# Mutating a minibinder against methionine–tRNA ligase

The starting design is an 80-residue helical minibinder that lays its second and third helices across strands and loops of its target, methionine–tRNA ligase from Lactobacillales (possibly just one domain of it). All structures and binding outcomes here are computer predictions, not measurements.

Target: MTFEEILPGLKAKKKYVRTGWGGAENYIQLFDSIEQNGVTLDVTPYFLINVSGEGEGFSMWSPTPCDVLANDWVEVHD

Starting design: SMSRAELEAFENMLSYMERNPNPSEYESRQFAAFAGFFKQFAQSRLKSGKVSPDARKRLRSIAERADRVLDRLVELLLNQ

Backbone model:
Amino acid sequence: MTFEEILPGLKAKKKYVRTGWGGAENYIQLFDSIEQNGVTLDVTPYFLINVSGEGEGFSMWSPTPCDVLANDWVEVHD
Amino acid sequence: SMSRAELEAFENMLSYMERNPNPSEYESRQFAAFAGFFKQFAQSRLKSGKVSPDARKRLRSIAERADRVLDRLVELLLNQ
């Protein structure tokens, strides 16, 4: 799938990865809310990338031009 | 592995938020996104147990500061 094709799924909080990454990258996901003390707060949308290994966990992610133009995006299912 | 420059950037951003106690609604939603991420980032790395003693101390501070910033931002946005 292209990045344009996955955008609706990202807005629906679905997880995606590029098959070409071949590394520790598990998926990207869009976040637009946080929960604090039982309150859900709408925030400026941002992407996180989930990675494995020594740097495991979430990190900030911004698409490169190559990511935006890529066609090897696939959905990651739980 | 986490770099010293990355921790310093998070600490500087938190300091900026702490010095701006009455952000606009737009700024508050941006601050909440960053503070939410800093809290999640720090808690995740602390849970792994694979951090140096110095990094552990800084991450605990980042998580606590982010939590307090988030509490303030929730109050500000609920009173809009």
């Amino acid at each position: 799938m292209t990045f344009e094709e996955i955008l609706p799924g990202l807005k629906a909080k679905k997880k995606y990865v590029r098959t070409g990454w071949g590394g520790a990258e598990n998926y990207i996901q869009l976040f637009d809310s946080i929960e604090q003390n039982g309150v859900t707060l709408d925030v400026t949308p941002y992407f996180l990338i989930n990675v494995s290994g020594e740097g495991e966990g979430f990190s900030m992610w911004s698409p490169t031009p190559c990511d935006v133009l890529a066609n090897d995006w696939v959905e990651v299912h739980d | 592995s986490m770099s010293r420059a990355e921790l310093e950037a998070f600490e500087n951003m938190l300091s900026y938020m702490e010095r701006n106690p009455n952000p606009s609604e737009y700024e508050s939603r941006q601050f909440a996104a960053f503070a939410g991420f800093f809290k999640q980032f720090a808690q995740s790395r602390l849970k792994s147990g694979k951090v140096s003693p110095d990094a552990r101390k800084r991450l605990r501070s980042i998580a606590e500061r982010a939590d307090r910033v988030l509490d303030r931002l929730v109050e500000l946005l609920l009173n809009q």

On helix 2, the binder's F37 rests against target L48, S59 and M60, while R29 and R45 form hydrogen bonds on either side. Helix 3 covers target I34, Q36, V39 and L41. Each step mutates the template, meaning the best binder so far, and is compared with it.

## A32V and R45L

If A32V and R45L are the only differences, does binding stay the same? No, it is predicted to fall sharply.

Binder R45 hydrogen-bonds to target S59 and the backbone of G55 and F58, while binder A32 grazes target I34 and V43. Leucine's side chain cannot form those bonds, which may be why the variant has no reliable pose. Neither mutation stays.

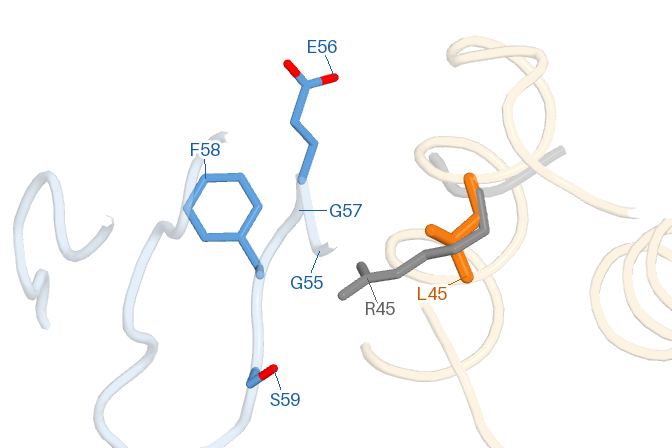
R45L beside target G55 to S59, with the old side chain gray, the new one orange and target residues blue. Here and below, any dashes link polar atoms that lie close in one sampled model; the text follows the consensus of the predictions, so the two can differ.

## F34E and D71A

Could F34E and D71A give a tighter hold? Yes, the modelled hold tightens, and this becomes the template.

Binder F34 lies against target M60, whereas glutamate finds no steady partner. Alanine gives up D71's hydrogen bonds to target Q36 and N37. Elsewhere, binder R29 leaves target V43, but binder A32, A33 and Q40 gain contacts with target V43, T44 and Y46, respectively. Since both mutated sites lose contacts, the benefit may come from helix 2 settling differently.

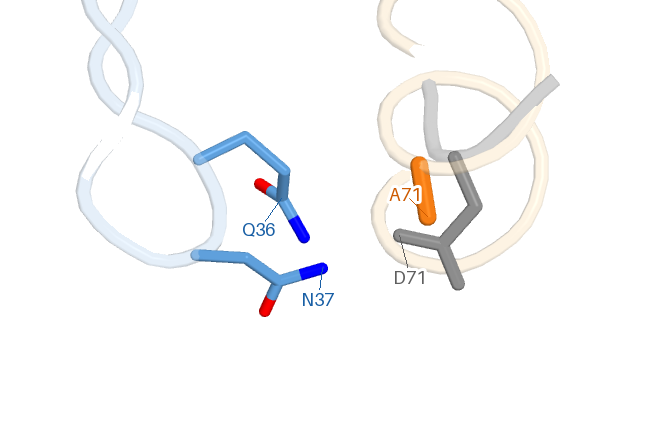
D71A beside target Q36 and N37.

## S1R and D67L

If we make S1R and D67L, do we lose affinity? Yes, predicted affinity falls steeply, so both are dropped.

Binder S1, at the chain's start, only brushes target G55. D67 on helix 3 hydrogen-bonds to target Q36, whose amide a nonpolar leucine would probably suit poorly. No dependable pose emerges.

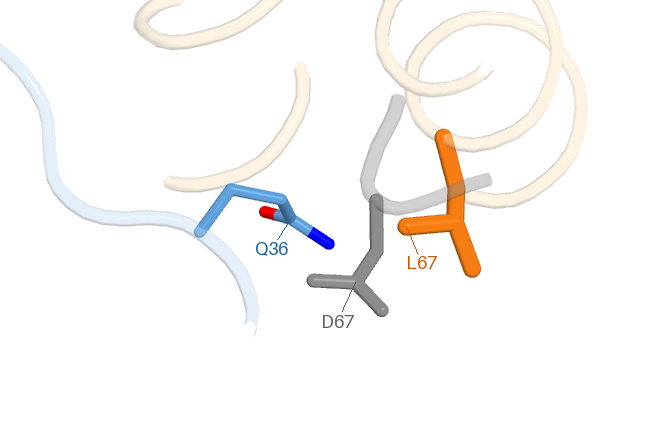
D67L beside target Q36.

## Q40V and D67N

Do Q40V and D67N cost any binding? Yes, computed binding weakens, and the template stands.

On helix 2, valine keeps Q40's contact with target L48 and adds F58, but loses the hydrogen bond to Y46. Binder N67 scarcely reaches target Q36, and binder L70 stops packing against it. That looser grip may explain the loss, though neither mutation is tested alone.

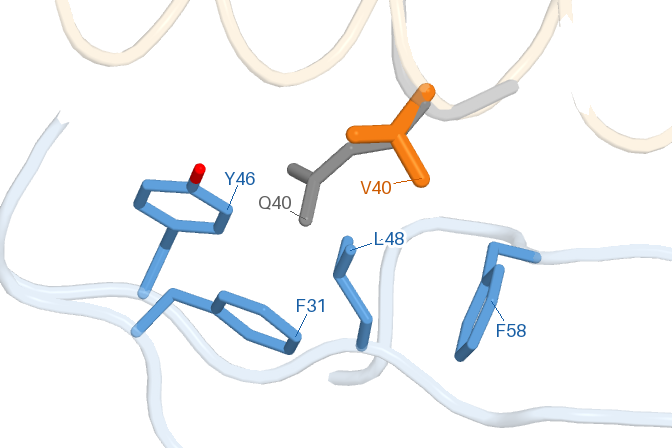
Q40V among target F31, Y46, L48 and F58.

## S44R and D67E

What is the call on S44R and D67E: keep, cut or indifferent? Cut, as predicted binding is far worse.

Binder S44 nestles against target G57 and hydrogen-bonds to the F58 backbone, where arginine may be too large. Glutamate preserves D67's charge but could overreach target Q36. The variant's placement is too uncertain to tell.

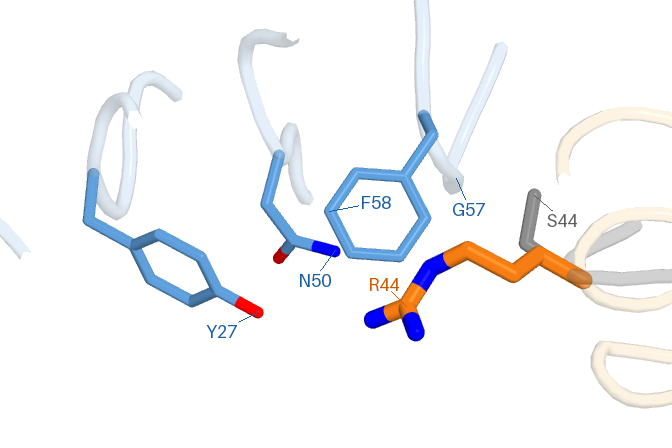
S44R, laid onto the template's pose, near target Y27, N50, G57 and F58.

## F37E and S44Q

How would binding shift with F37E and S44Q? It is expected to weaken greatly, so neither is adopted.

F37E puts a charge where an aromatic ring covers the target's hydrophobic L48 and M60, probably a costly exchange. S44Q lengthens a side chain lying close to the target backbone. No convincing pose is found.

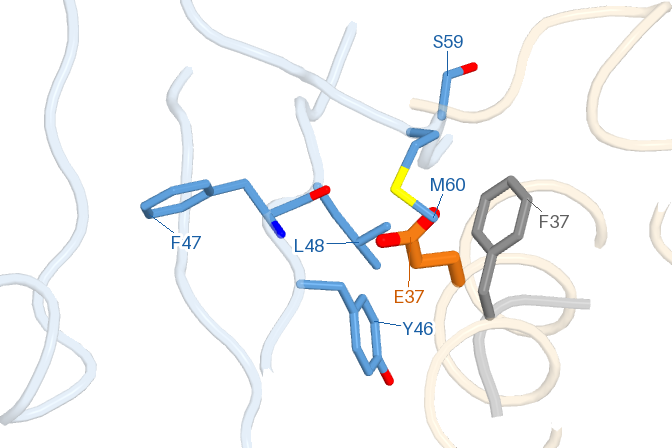
F37E, overlaid on the template's pose, near target Y46, L48, S59 and M60.

## A32W and R45H

With only A32W and R45H changed, is binding the same? No, modelled binding drops heavily, and both are discarded.

Binder A32 now sits against target V43, where tryptophan may not fit. Histidine probably lacks R45's reach to target F58 and S59. The new contacts cannot be read reliably.

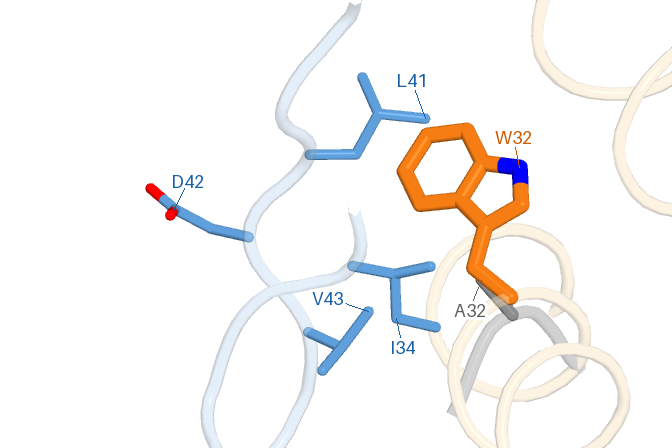
A32W beside target I34, L41, D42 and V43.

## F37L and K50A

Could F37L and K50A tighten the hold? No, the predicted hold is much looser, and the template stays.

Leucine touches target F31, Y46, L48 and M60 but loses S59. Alanine removes the salt bridge from the binder's loop residue K50 to target E56. Binder E34 and F41 gain contacts while A32 and Q40 lose theirs. The rearranged interface apparently cannot make up for the missing ring, charge pair or both.

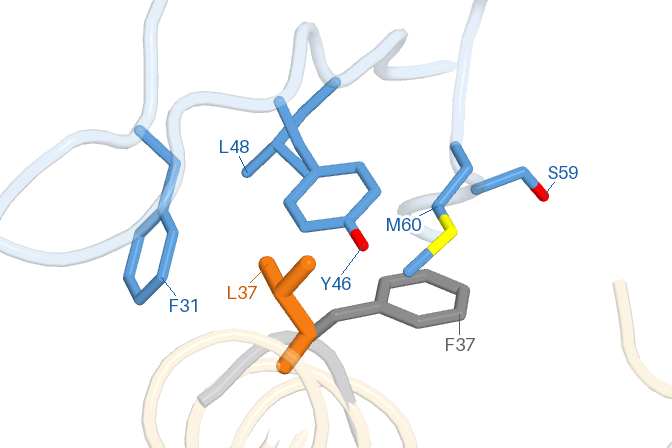
F37L among target F31, Y46, L48, S59 and M60.

## Q40W and V74F

Do we lose affinity by making Q40W and V74F? Yes, computed affinity plunges, ruling out the pair.

Binder Q40 meets target Y46 and L48, and binder V74 fits against target Q36, V39 and L41. Large rings at these sites may push the helices off the strands, consistent with the lack of a trustworthy pose.

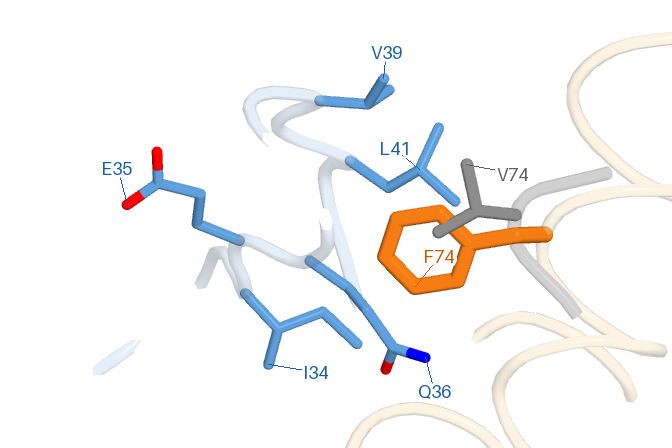
V74F beside target I34, Q36, V39 and L41.

## R45W and A71K

Is there a binding cost to R45W and A71K? Yes, a large one is predicted, so neither carries forward.

Tryptophan is unlikely to reproduce arginine's hydrogen bonds to target F58 and S59. Binder A71 hardly meets target Q36 and N37, and without a settled pose, lysine's effect there is unclear.

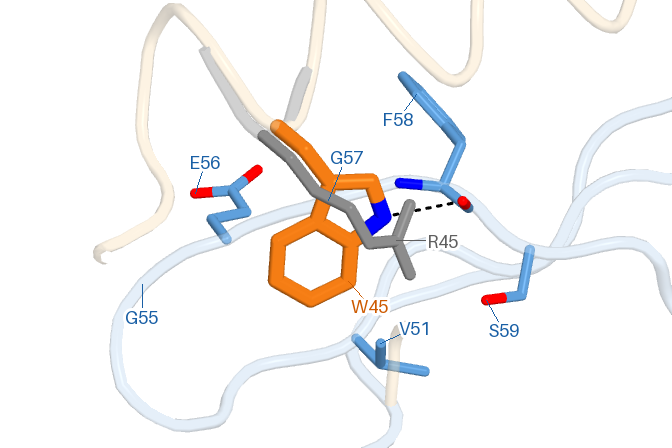
R45W near target V51 and G55 to S59.

## R45Q and S48Y

Are R45Q and S48Y a keep, a cut or a toss-up? A cut, because modelled binding is much poorer.

Glutamine can donate hydrogen bonds but lacks arginine's length and charge. Tyrosine may crowd target E56, against which binder S48 rests. The variant cannot be placed with confidence.

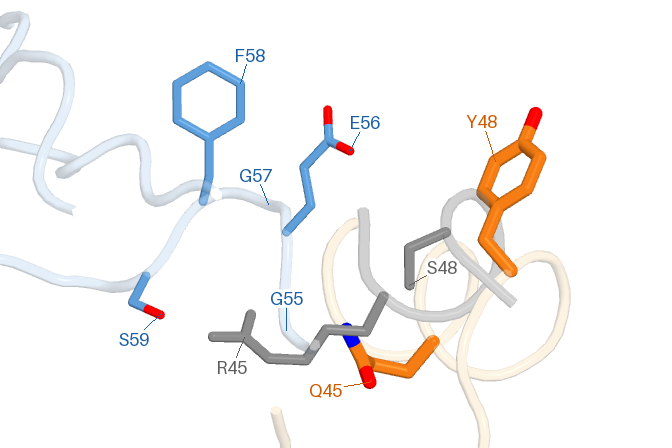
R45Q and S48Y beside target G55 to S59.

## Q30V and R45L

Which way does binding move with Q30V and R45L? It is predicted to weaken severely, leaving the template unchanged.

Branched valine may disturb binder Q30's fit against target T44, and leucine again removes R45's hydrogen-bonding group. No reliable pose appears, and the recurring losses with different partner mutations suggest that R45 matters.

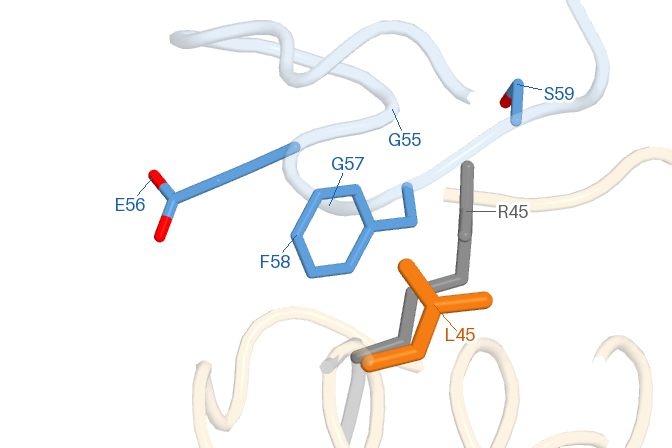
R45L, placed on the template's pose, beside target G55 to S59.

## R29F and A32V

Would binding hold steady if only R29F and A32V differed? No, computed binding falls a long way, and both are set aside.

Phenylalanine's ring cannot replace R29's hydrogen bond to the backbone of target D42, and valine adds bulk beside target V43. Either could explain why no clear pose forms.

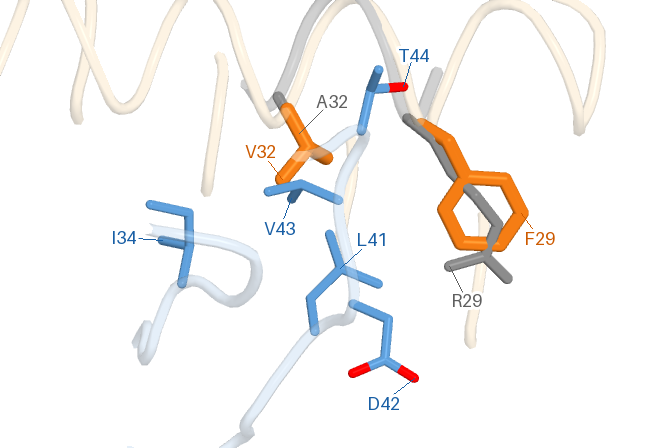
R29F and A32V, laid onto the template's pose, near target I34 and L41 to T44.

## R45M and A71Y

Might R45M and A71Y strengthen the grip? No, the expected grip is far looser, so neither is kept.

Methionine is long and flexible but has no donors for target F58 and S59. Tyrosine adds a large ring near target Q36 and N37, with unknown effect because the pose is uncertain.

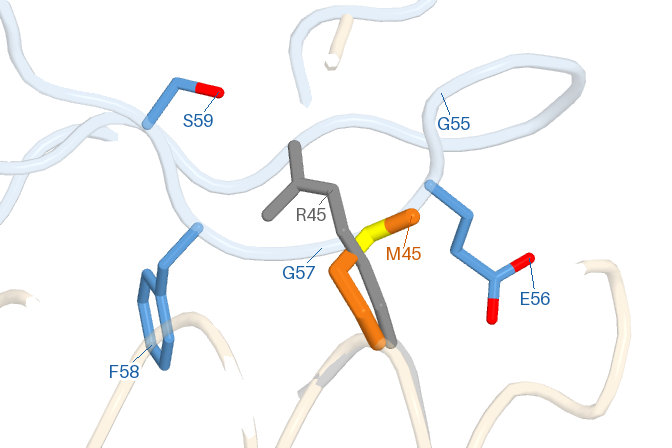
R45M, overlaid on the template's pose, beside target G55 to S59.

## R29K and Q40V

If we make R29K and Q40V, does affinity suffer? No, predicted affinity rises greatly, giving a new template.

Lysine trades the hydrogen bond to target D42 for packing against D42 and V43, plus a backbone-to-backbone bond with T44. Valine leaves target Y46 and L48 for hydrophobic F58. Binder A32 shifts from target V43 to L41, from which binder L77 loosens. Q40V also appears in the less successful pair with D67N, so its own contribution remains unresolved.

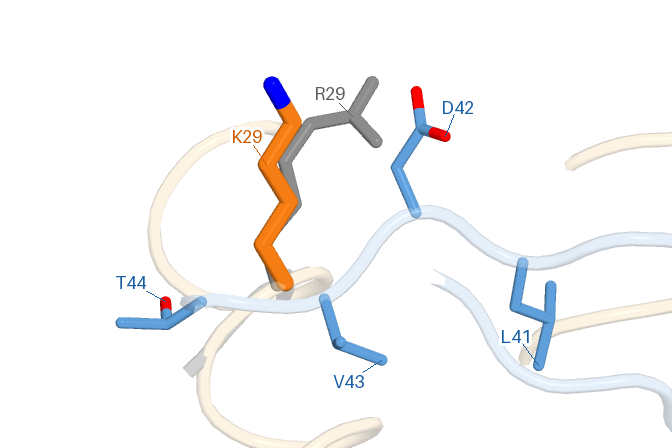
R29K beside target L41 to T44.

## A71N and L77K

Do A71N and L77K sacrifice any binding? No, modelled binding improves, and both join the template.

Both replace helix 3 residues that only skim the target. Asparagine restores the hydrogen bonds to target Q36 and N37 without the original aspartate's charge. Lysine reaches the backbone of target T40 with a hydrogen bond, and binder L73 now meets target L41. Any of these could contribute.

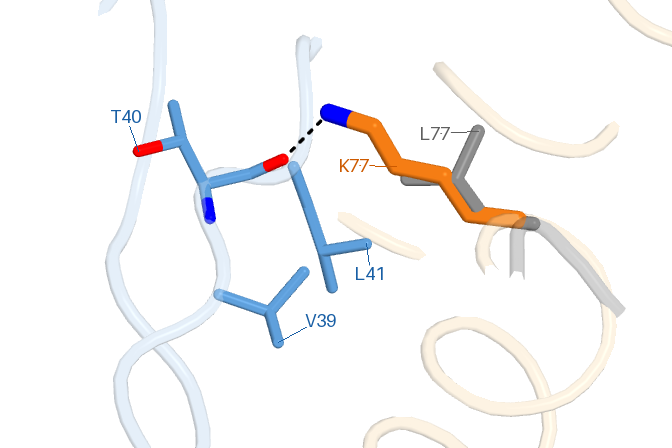
L77K beside target V39, T40 and L41.

## What does this target want from a binder?

The best design carries R29K, F34E, Q40V, D71N and L77K relative to the start. It has a confidently modelled interface and far better predicted binding.

Final design: SMSRAELEAFENMLSYMERNPNPSEYESKQFAAEAGFFKVFAQSRLKSGKVSPDARKRLRSIAERADRVLNRLVELKLNQ

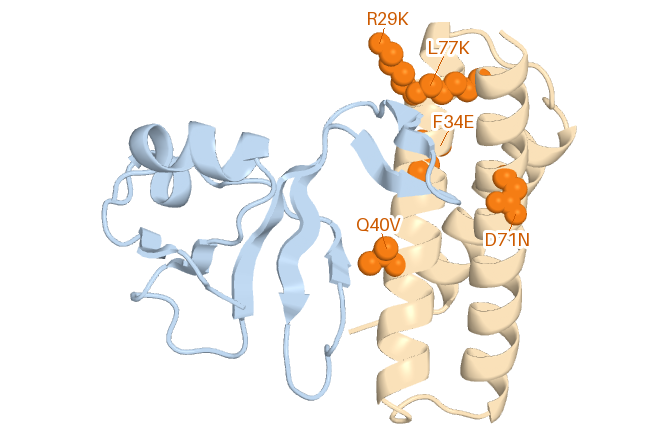
The final complex, with the target pale blue, the binder pale orange and side chains that differ from the start as orange spheres.

Because mutations come in pairs, preferences at single positions are inferences. On binder helix 2, the predictions favor aromatic F37 over target L48 and M60, and the long hydrogen-bond donor R45 at target F58 and S59. They also favor K29 together with V40, small side chains at 32, 44 and 48, and a positive loop residue at 50 facing target E56.

On helix 3, they favor polar D67 and N71 around target Q36, aliphatic residues at binder positions 70, 73 and 74, and K77 reaching the target backbone. They weigh against replacing binder R45, F37 or D67, even with similar residues, and against adding bulk where small side chains already fit closely.